# An antibody Fv against citrate lyase acyl carrier protein

The starting design is an antibody Fv whose heavy and light chains sit side by side on the bacterial citrate lyase acyl carrier protein. All structures here are predicted, and each effect comes from comparing modelled interfaces rather than from measurement.

Target sequence: MISVGTTESNDCLISVKKHKKLEIFFINEEENPYANHIKKLINDYCLDNNHSNVFIEINDKGALDFCILARLKTALERLEK

Starting design: VH: QVQLVQSGAEVKKPGSSVKVSCKASGGTFSDYAISWVRQAPGQGLEWMGGIIPISGITNYAQKFQGRVTITADESTSTAYMELSSLRSEDTAVYYCARDEVKESAYAFNYWGRGTLVTVSS VL: DIQMTQSPSTLSASVGDRVTITCRASEGIFNNLAWYQQKPGKAPKLLIYKADILESGVPSRFSGSRSGTEFTLTISSLQPDDFATYYCQQSLGSSITFGGGTKVEIK

In silico complex, binder last:
Amino acid sequence: MISVGTTESNDCLISVKKHKKLEIFFINEEENPYANHIKKLINDYCLDNNHSNVFIEINDKGALDFCILARLKTALERLEK
Amino acid sequence: QVQLVQSGAEVKKPGSSVKVSCKASGGTFSDYAISWVRQAPGQGLEWMGGIIPISGITNYAQKFQGRVTITADESTSTAYMELSSLRSEDTAVYYCARDEVKESAYAFNYWGRGTLVTVSS
Amino acid sequence: DIQMTQSPSTLSASVGDRVTITCRASEGIFNNLAWYQQKPGKAPKLLIYKADILESGVPSRFSGSRSGTEFTLTISSLQPDDFATYYCQQSLGSSITFGGGTKVEIK
Repeated sequence: MISVGTTESNDCLISVKKHKKLEIFFINEEENPYANHIKKLINDYCLDNNHSNVFIEINDKGALDFCILARLKTALERLEK
Repeated sequence: QVQLVQSGAEVKKPGSSVKVSCKASGGTFSDYAISWVRQAPGQGLEWMGGIIPISGITNYAQKFQGRVTITADESTSTAYMELSSLRSEDTAVYYCARDEVKESAYAFNYWGRGTLVTVSS
Repeated sequence: DIQMTQSPSTLSASVGDRVTITCRASEGIFNNLAWYQQKPGKAPKLLIYKADILESGVPSRFSGSRSGTEFTLTISSLQPDDFATYYCQQSLGSSITFGGGTKVEIK
């Protein structure tokens, strides 16, 4: 898996690998009330940018939406190299 | 030490647009988020949106969606905020601001001096 | 958007007083809360980030605390340099929002 970001407070760690479908796994989902929002954010980004065969794992420690997307973009770009 | 140098004051008519610049000097630019925050006379602080220059990812406050465009030019280390369809309520000081942490905007350590934009007929 | 309700809007105090300013978030924001000081004609200055961490160079009379969705800025002994307006800022989710501000005035 290719990983971008950190698990420090106010940050997130995004890990990606090639997969047969788009699948999003949120680490400790039950402890984060924004998990559904963040999964939708990631899903919408992937659909809008034609990423359909990727497994995405996120460990969020309170990142802003555009910080999450920046890390996701970097991880997906590295995966496609 | 990073300094954020903003363009000068502007006087605009209602219905026009304004584009304010924010040049970063004394540090790196591309992987730091630049945010825009405005303050109307006698009023509080209002975040408008931000950009992470290296990724091109933007985020806009809902209130300004459709009127604000935030861009960055990595070659000149400059961020821009353009606000269209100006109204008298848009009279404010416009600040650019930046976090000490890369690709983050949770605490603004660095601020420009502000750019006064006056909208009057 | 997450709303930040800051109180009081204005506070009159004397040098030496203990000053307490409160911000309440409309929903959970973890420790994603910063405090700023602003003087007339100047840009805001960061005081505290991550709810309770003092920014470098800020006097130790400033402190921050959190209880659930309620955040407090305390000035333990007000100094002449501390007469200013104070703002909280949350930084979670799709937008950043500031509290309405608290003007600390000389009594």

Numbering runs sequentially along each chain, not by an antibody convention. The heavy chain rests on a target helix: A33, I52, I57, N59 and A105 gather around target F66, and E103 forms a salt bridge with target R71. The light chain covers target Y34 and the loops carrying N10, G62 and L64. Each mutant is built on the baseline, the best design so far.

## Mutant 1: heavy-chain Y106D, light-chain N32Y

Heavy-chain Y106 lies against target N10, while light-chain N32 hydrogen-bonds to N10 and the backbone of target G62. The sequence containing both substitutions is predicted to bind far more loosely. No reliable pose emerges. A tyrosine may be too large for the polar niche of N32, though the new acid could also contribute.

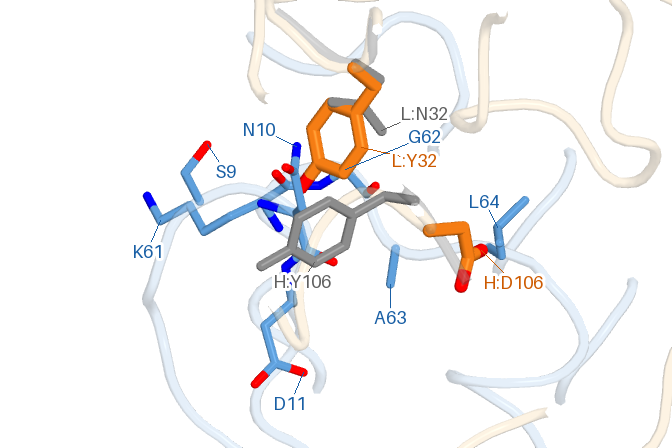
Light-chain N32Y and heavy-chain Y106D are overlaid on the earlier pose near target N10 and G62, with old side chains gray, new ones orange and target residues blue. Only one of the repeated predictions is pictured each time, with dashes for its possible hydrogen bonds; the text goes by what most predictions agree on, which may be fewer bonds.

## Mutant 2: heavy-chain S55Y, light-chain G93L

Both original residues make backbone hydrogen bonds, heavy-chain S55 with target K73 and light-chain G93 with target D65. Carrying the pair, the binder is impaired in predicted binding. Those bonds survive, Y55 adds contacts with target A70 and T74, and L93 reaches target Y34 and H37. Heavy-chain A105 leaves target F66 as Y106 moves onto it, so the added bulk may disturb the fit.

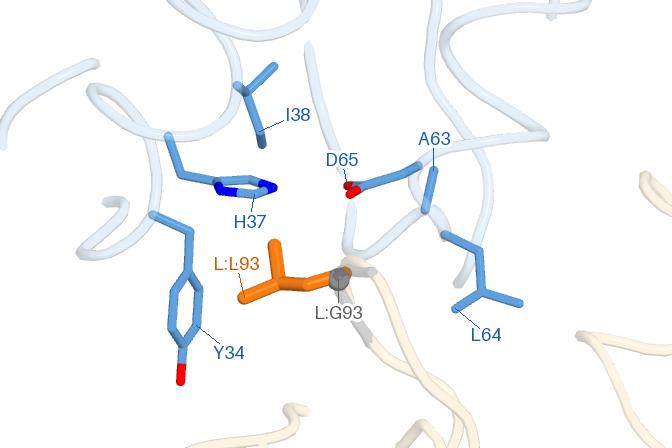
Light-chain G93L is shown with target Y34, H37 and D65.

## Mutant 3: heavy-chain S55I, light-chain N32D

Here the serine bonded to target K73 becomes hydrophobic, and the asparagine linking target N10 and G62 becomes acidic. The mutant is computed to bind far more weakly than the baseline, and its placement is uncertain. Aspartate keeps the shape of asparagine but cannot donate a side-chain hydrogen bond, a plausible cost that cannot be separated from that of S55I.

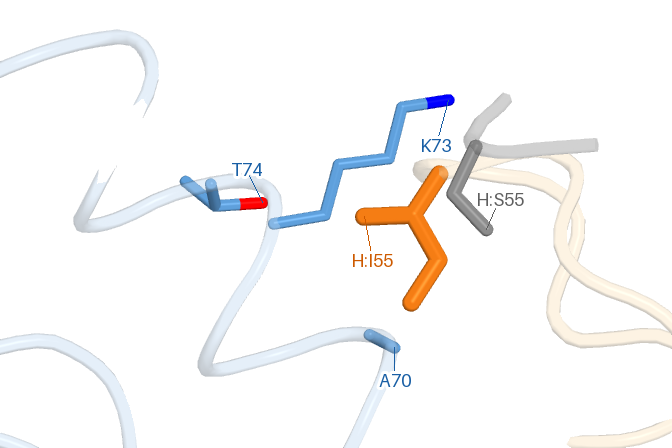
Heavy-chain S55I is shown beside target A70, K73 and T74.

## Mutant 4: heavy-chain I51V, light-chain F30I

Heavy-chain I51 only grazes target F66, whereas light-chain F30 rests against target Y34 and G62. Following these substitutions, modelled binding is weaker. V51 remains marginal, but I30 loses Y34 and hardly reaches G62. The missing ring is the likelier cause, since a branched side chain cannot offer the same flat surface.

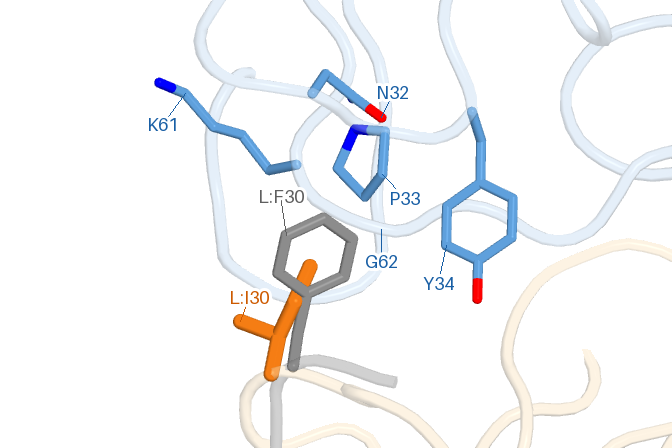
Light-chain F30I is shown with target Y34 and G62.

## Mutant 5: heavy-chain T58G, light-chain S94N

Both positions are peripheral, with heavy-chain T58 brushing target F66 and light-chain S94 brushing target D65. When you put in these substitutions, predicted affinity falls sharply. The new residues stay peripheral, yet heavy-chain A105 loses target F66 and light-chain K50 loses target N10. The local contacts hardly explain so large a drop; glycine may loosen CDR-H2.

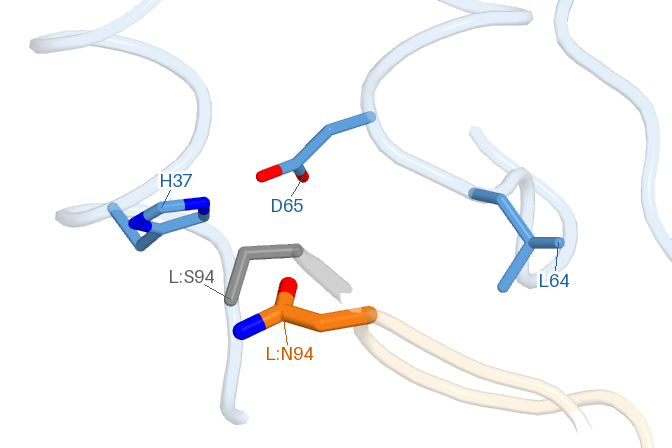
Light-chain S94N is shown near target H37, L64 and D65.

## Mutant 6: light-chain S91N and S95I

In CDR-L3, S91 sits against target L64 and S95 just skims it. The sequence with both serines replaced is expected to bind much more loosely. The model cannot settle on a complex, perhaps because larger side chains crowd the space that receives L64.

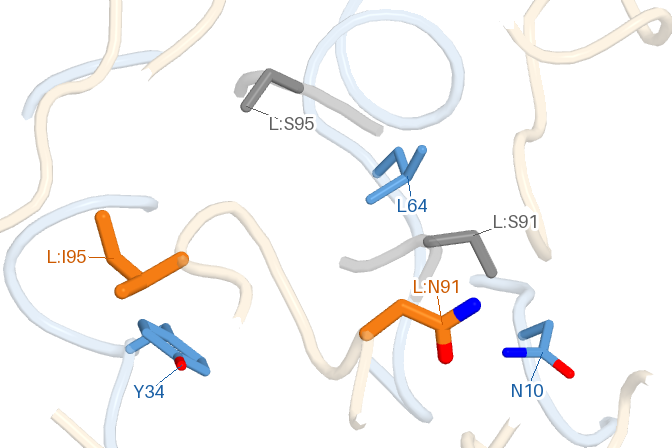
Light-chain S91N and S95I are shown with target N10, Y34 and L64.

## Mutant 7: heavy-chain I51W, light-chain G28L

Heavy-chain I51 has little contact with target F66, and light-chain G28 makes a backbone hydrogen bond to target Y34. With these substitutions, the binder is severely impaired in modelled binding and has no dependable pose. Position 51 usually faces into the antibody domain, where tryptophan could distort CDR-H2, though the leucine's share is unknown.

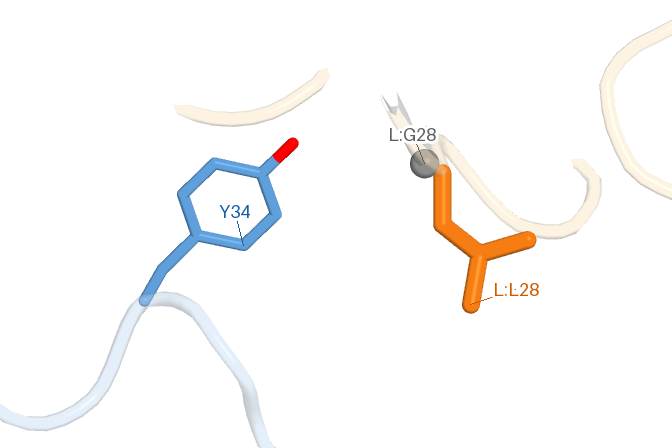
Light-chain G28L is overlaid on the earlier pose beside target Y34.

## Mutant 8: heavy-chain Y106R, light-chain L92W

Heavy-chain Y106 contacts target N10, and light-chain L92 fits against target Y34 and G62. This mutant is predicted to bind much more weakly than the baseline. With no trustworthy pose, I can only suggest that tryptophan overfills the leucine's space or that arginine brings a poorly accommodated charge.

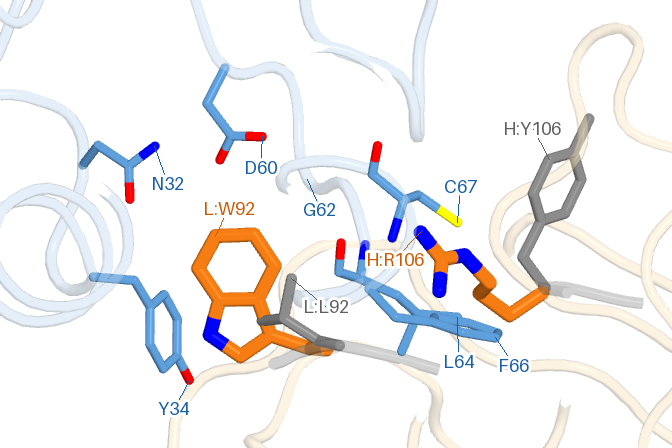
Light-chain L92W and heavy-chain Y106R are overlaid on the earlier pose near target Y34, G62, L64 and F66.

## Mutant 9: light-chain F30M and G93D

F30 covers target Y34 and G62, while G93 pairs backbone to backbone with target D65. Following the two substitutions, computed binding is far weaker, and the docking is unresolved. Methionine gives up the rigid ring, and the new aspartate would sit near acidic D65, so either could be responsible.

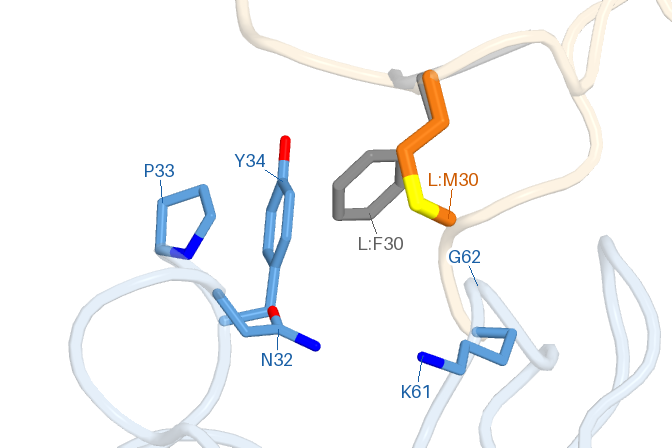
Light-chain F30M is overlaid on the earlier pose near target Y34 and G62.

## Mutant 10: heavy-chain Y106V, light-chain F30T

Small branched residues replace the heavy-chain ring on target N10 and the light-chain ring on target Y34 and G62. When you make both changes, predicted affinity drops steeply. V106 still meets N10, but T30 leaves both of its partners. Light-chain G28 and N31 also lose hydrogen bonds to target Y34 and N10, respectively, suggesting that F30 helps seat the whole CDR-L1 loop.

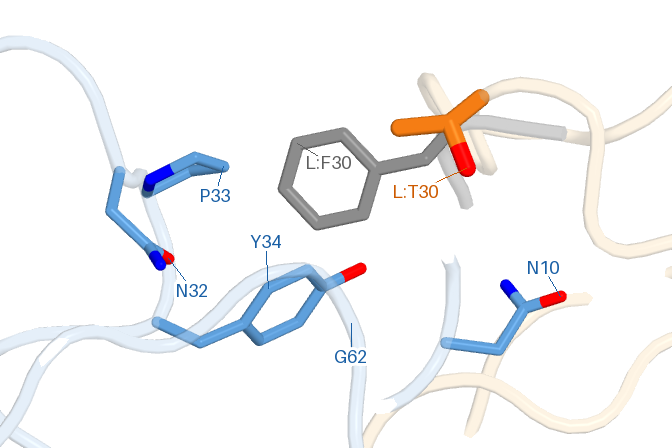
Light-chain F30T is shown with target N10, Y34 and G62.

## Mutant 11: light-chain G28H and S94A

G28 bonds through its backbone to target Y34, and S94 lies at the fringe of target D65. The sequence containing this pair is predicted to bind more tightly and becomes the baseline.

H28 keeps the backbone bond and lies against target P33, while A94 remains marginal. Heavy-chain S55 gains contact with target A70, and heavy-chain K102 makes a backbone hydrogen bond to target R71. Light-chain E27 gives up its bond to Y34, and light-chain K50 leaves target N10. A ring against proline may help, but neither substitution is tested alone.

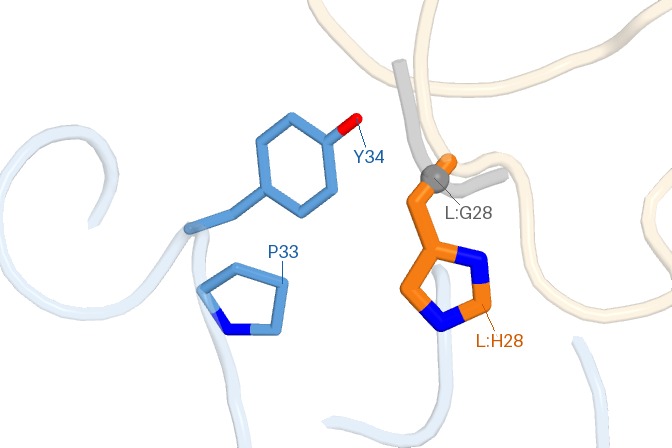
Light-chain G28H is shown with target P33 and Y34.

## Mutant 12: heavy-chain N59A and Y106S

N59 borders target F66, and Y106 contacts target N10. Carrying these smaller residues, the binder is improved in predicted binding, so both join G28H and S94A in the baseline.

A59 still meets F66, S106 only brushes N10, and light-chain A94 gains a backbone hydrogen bond to target D65, although light-chain F30 loses a contact with target P33. A nonpolar methyl may suit F66 better than an amide does. The tyrosine appears dispensable here, which hints that the partner substitutions mattered in mutants 1, 8 and 10.

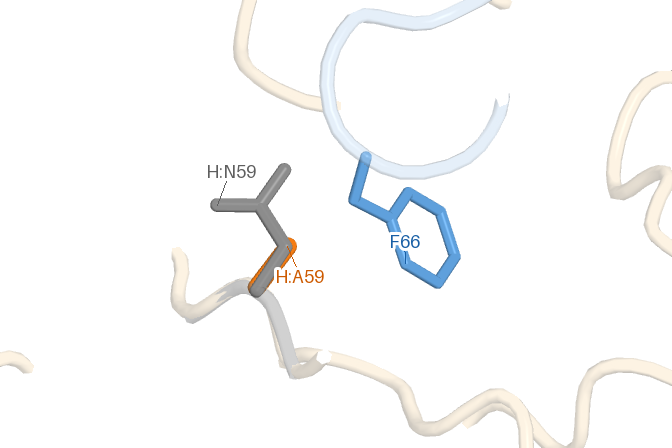
Heavy-chain N59A is shown beside target F66.

## Mutant 13: light-chain F30L and L92F

These residues share target Y34 and G62, and the substitutions swap their side chains. The mutant is computed to bind far more weakly than the baseline. F92 keeps both contacts, but L30 only skims target K61 and G62. Light-chain H28 loses target P33, and light-chain A94 loses its bond to target D65. A ring at 92 apparently cannot stand in for one at 30.

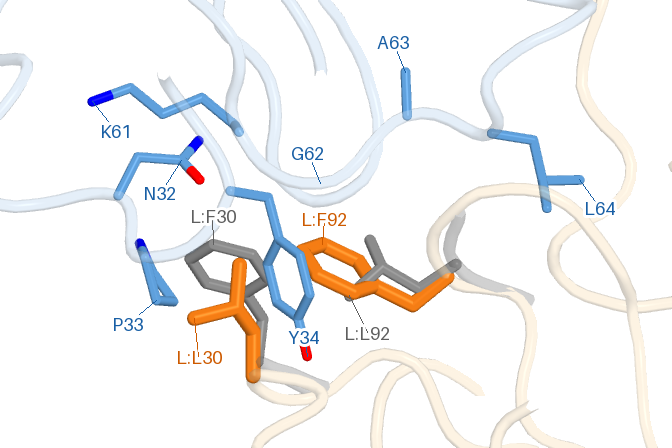
Light-chain L92F and F30L are shown around target Y34 and G62.

## Mutant 14: light-chain N32D and S95A

N32 lies against target N10 and bonds to the backbone of target G62, while S95 grazes target L64. Following these substitutions, modelled binding is much weaker. D32 engages target Y34 instead, and A95 makes no lasting contact. The heavy-chain E103 salt bridge disappears, along with the hydrogen bonds from light-chain N31 to target N10 and A94 to target D65. This suggests that the amide of N32 helps hold the binder in register.

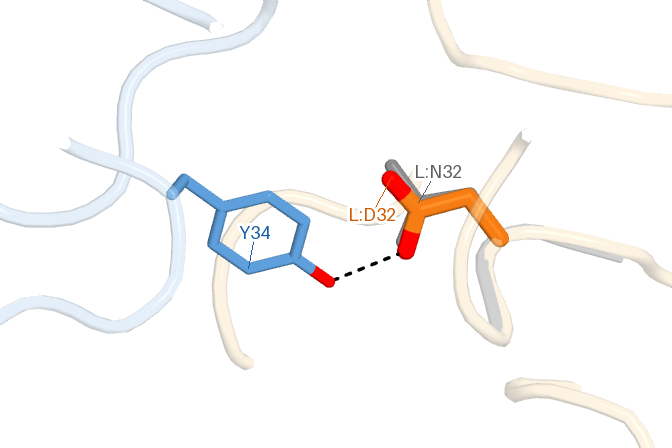
Light-chain N32D is shown near target Y34, with the earlier binder overlaid on the new pose.

## Mutant 15: heavy-chain I51P, light-chain K50T

Heavy-chain I51 remains at the edge of target F66, and light-chain K50 now rests on target S9. When you introduce the pair, predicted affinity falls a long way, leaving no well-defined pose. Proline could disrupt the strand leading into CDR-H2, while threonine removes a positive charge near acidic target E8.

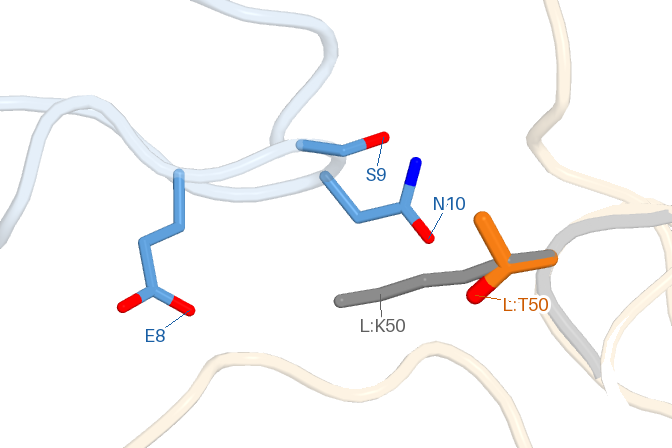
Light-chain K50T is overlaid on the earlier pose near target E8, S9 and N10.

## Mutant 16: light-chain N32Y and L92Q

Both original residues meet target G62, with N32 also touching target N10 and L92 touching target Y34. The sequence containing these substitutions is expected to bind far more loosely, and no convincing complex forms. Tyrosine may crowd the target loop, while glutamine makes a hydrophobic contact polar.

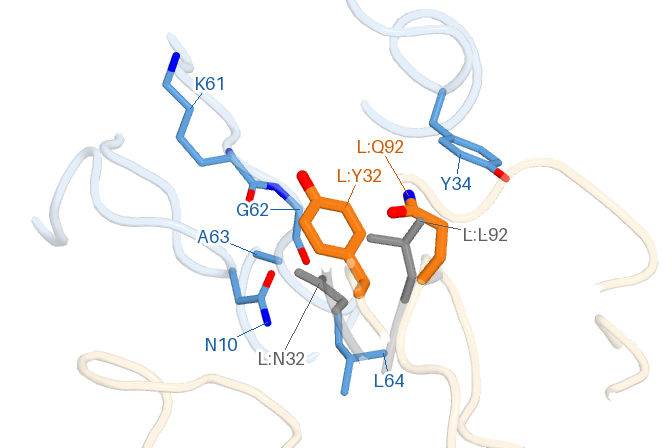
Light-chain N32Y and L92Q are shown with target N10, Y34 and G62.

## What the predictions favor

The best design is mutant 12, which carries light-chain G28H and S94A with heavy-chain N59A and Y106S. It has a confidently modelled interface and is predicted to bind far better than the start.

Final design: VH: QVQLVQSGAEVKKPGSSVKVSCKASGGTFSDYAISWVRQAPGQGLEWMGGIIPISGITAYAQKFQGRVTITADESTSTAYMELSSLRSEDTAVYYCARDEVKESASAFNYWGRGTLVTVSS VL: DIQMTQSPSTLSASVGDRVTITCRASEHIFNNLAWYQQKPGKAPKLLIYKADILESGVPSRFSGSRSGTEFTLTISSLQPDDFATYYCQQSLGASITFGGGTKVEIK

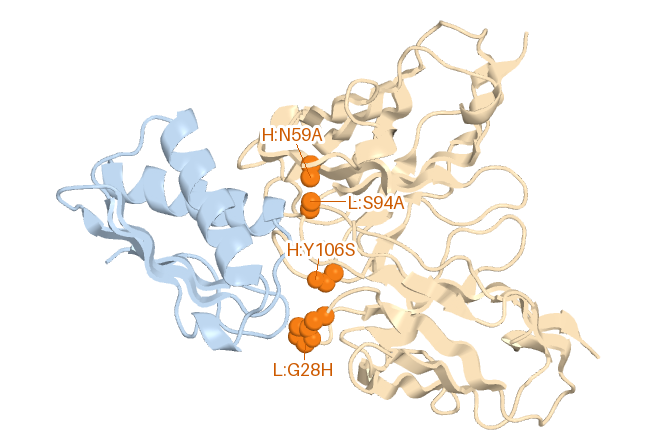
The final complex is shown with the target pale blue, the binder pale orange and the side chains that differ from the start as orange spheres.

On the target helix, the predictions favor a compact, nonpolar surround for F66, supplied by heavy-chain A33, I52, I57, A59 and A105. Acidic heavy-chain E103 meets target R71, and a small serine suffices at heavy-chain 106.

Around target Y34 and G62, they favor an aromatic ring at light-chain 30 and leucine at 92, with histidine at 28 reaching target P33. The target's S9 and N10 loop suits the neutral amides of light-chain N31 and N32. Small residues at light-chain 93 and 94 accompany the backbone bonds to target D65, while light-chain I96 covers target L64.

Every mutant replacing light-chain F30, N32 or L92, or heavy-chain I51, is predicted to bind worse, as is every one adding bulk to CDR-L3. Since all substitutions come in pairs, individual effects remain inferred, but the predictions favor leaving those residues alone and keeping that loop compact.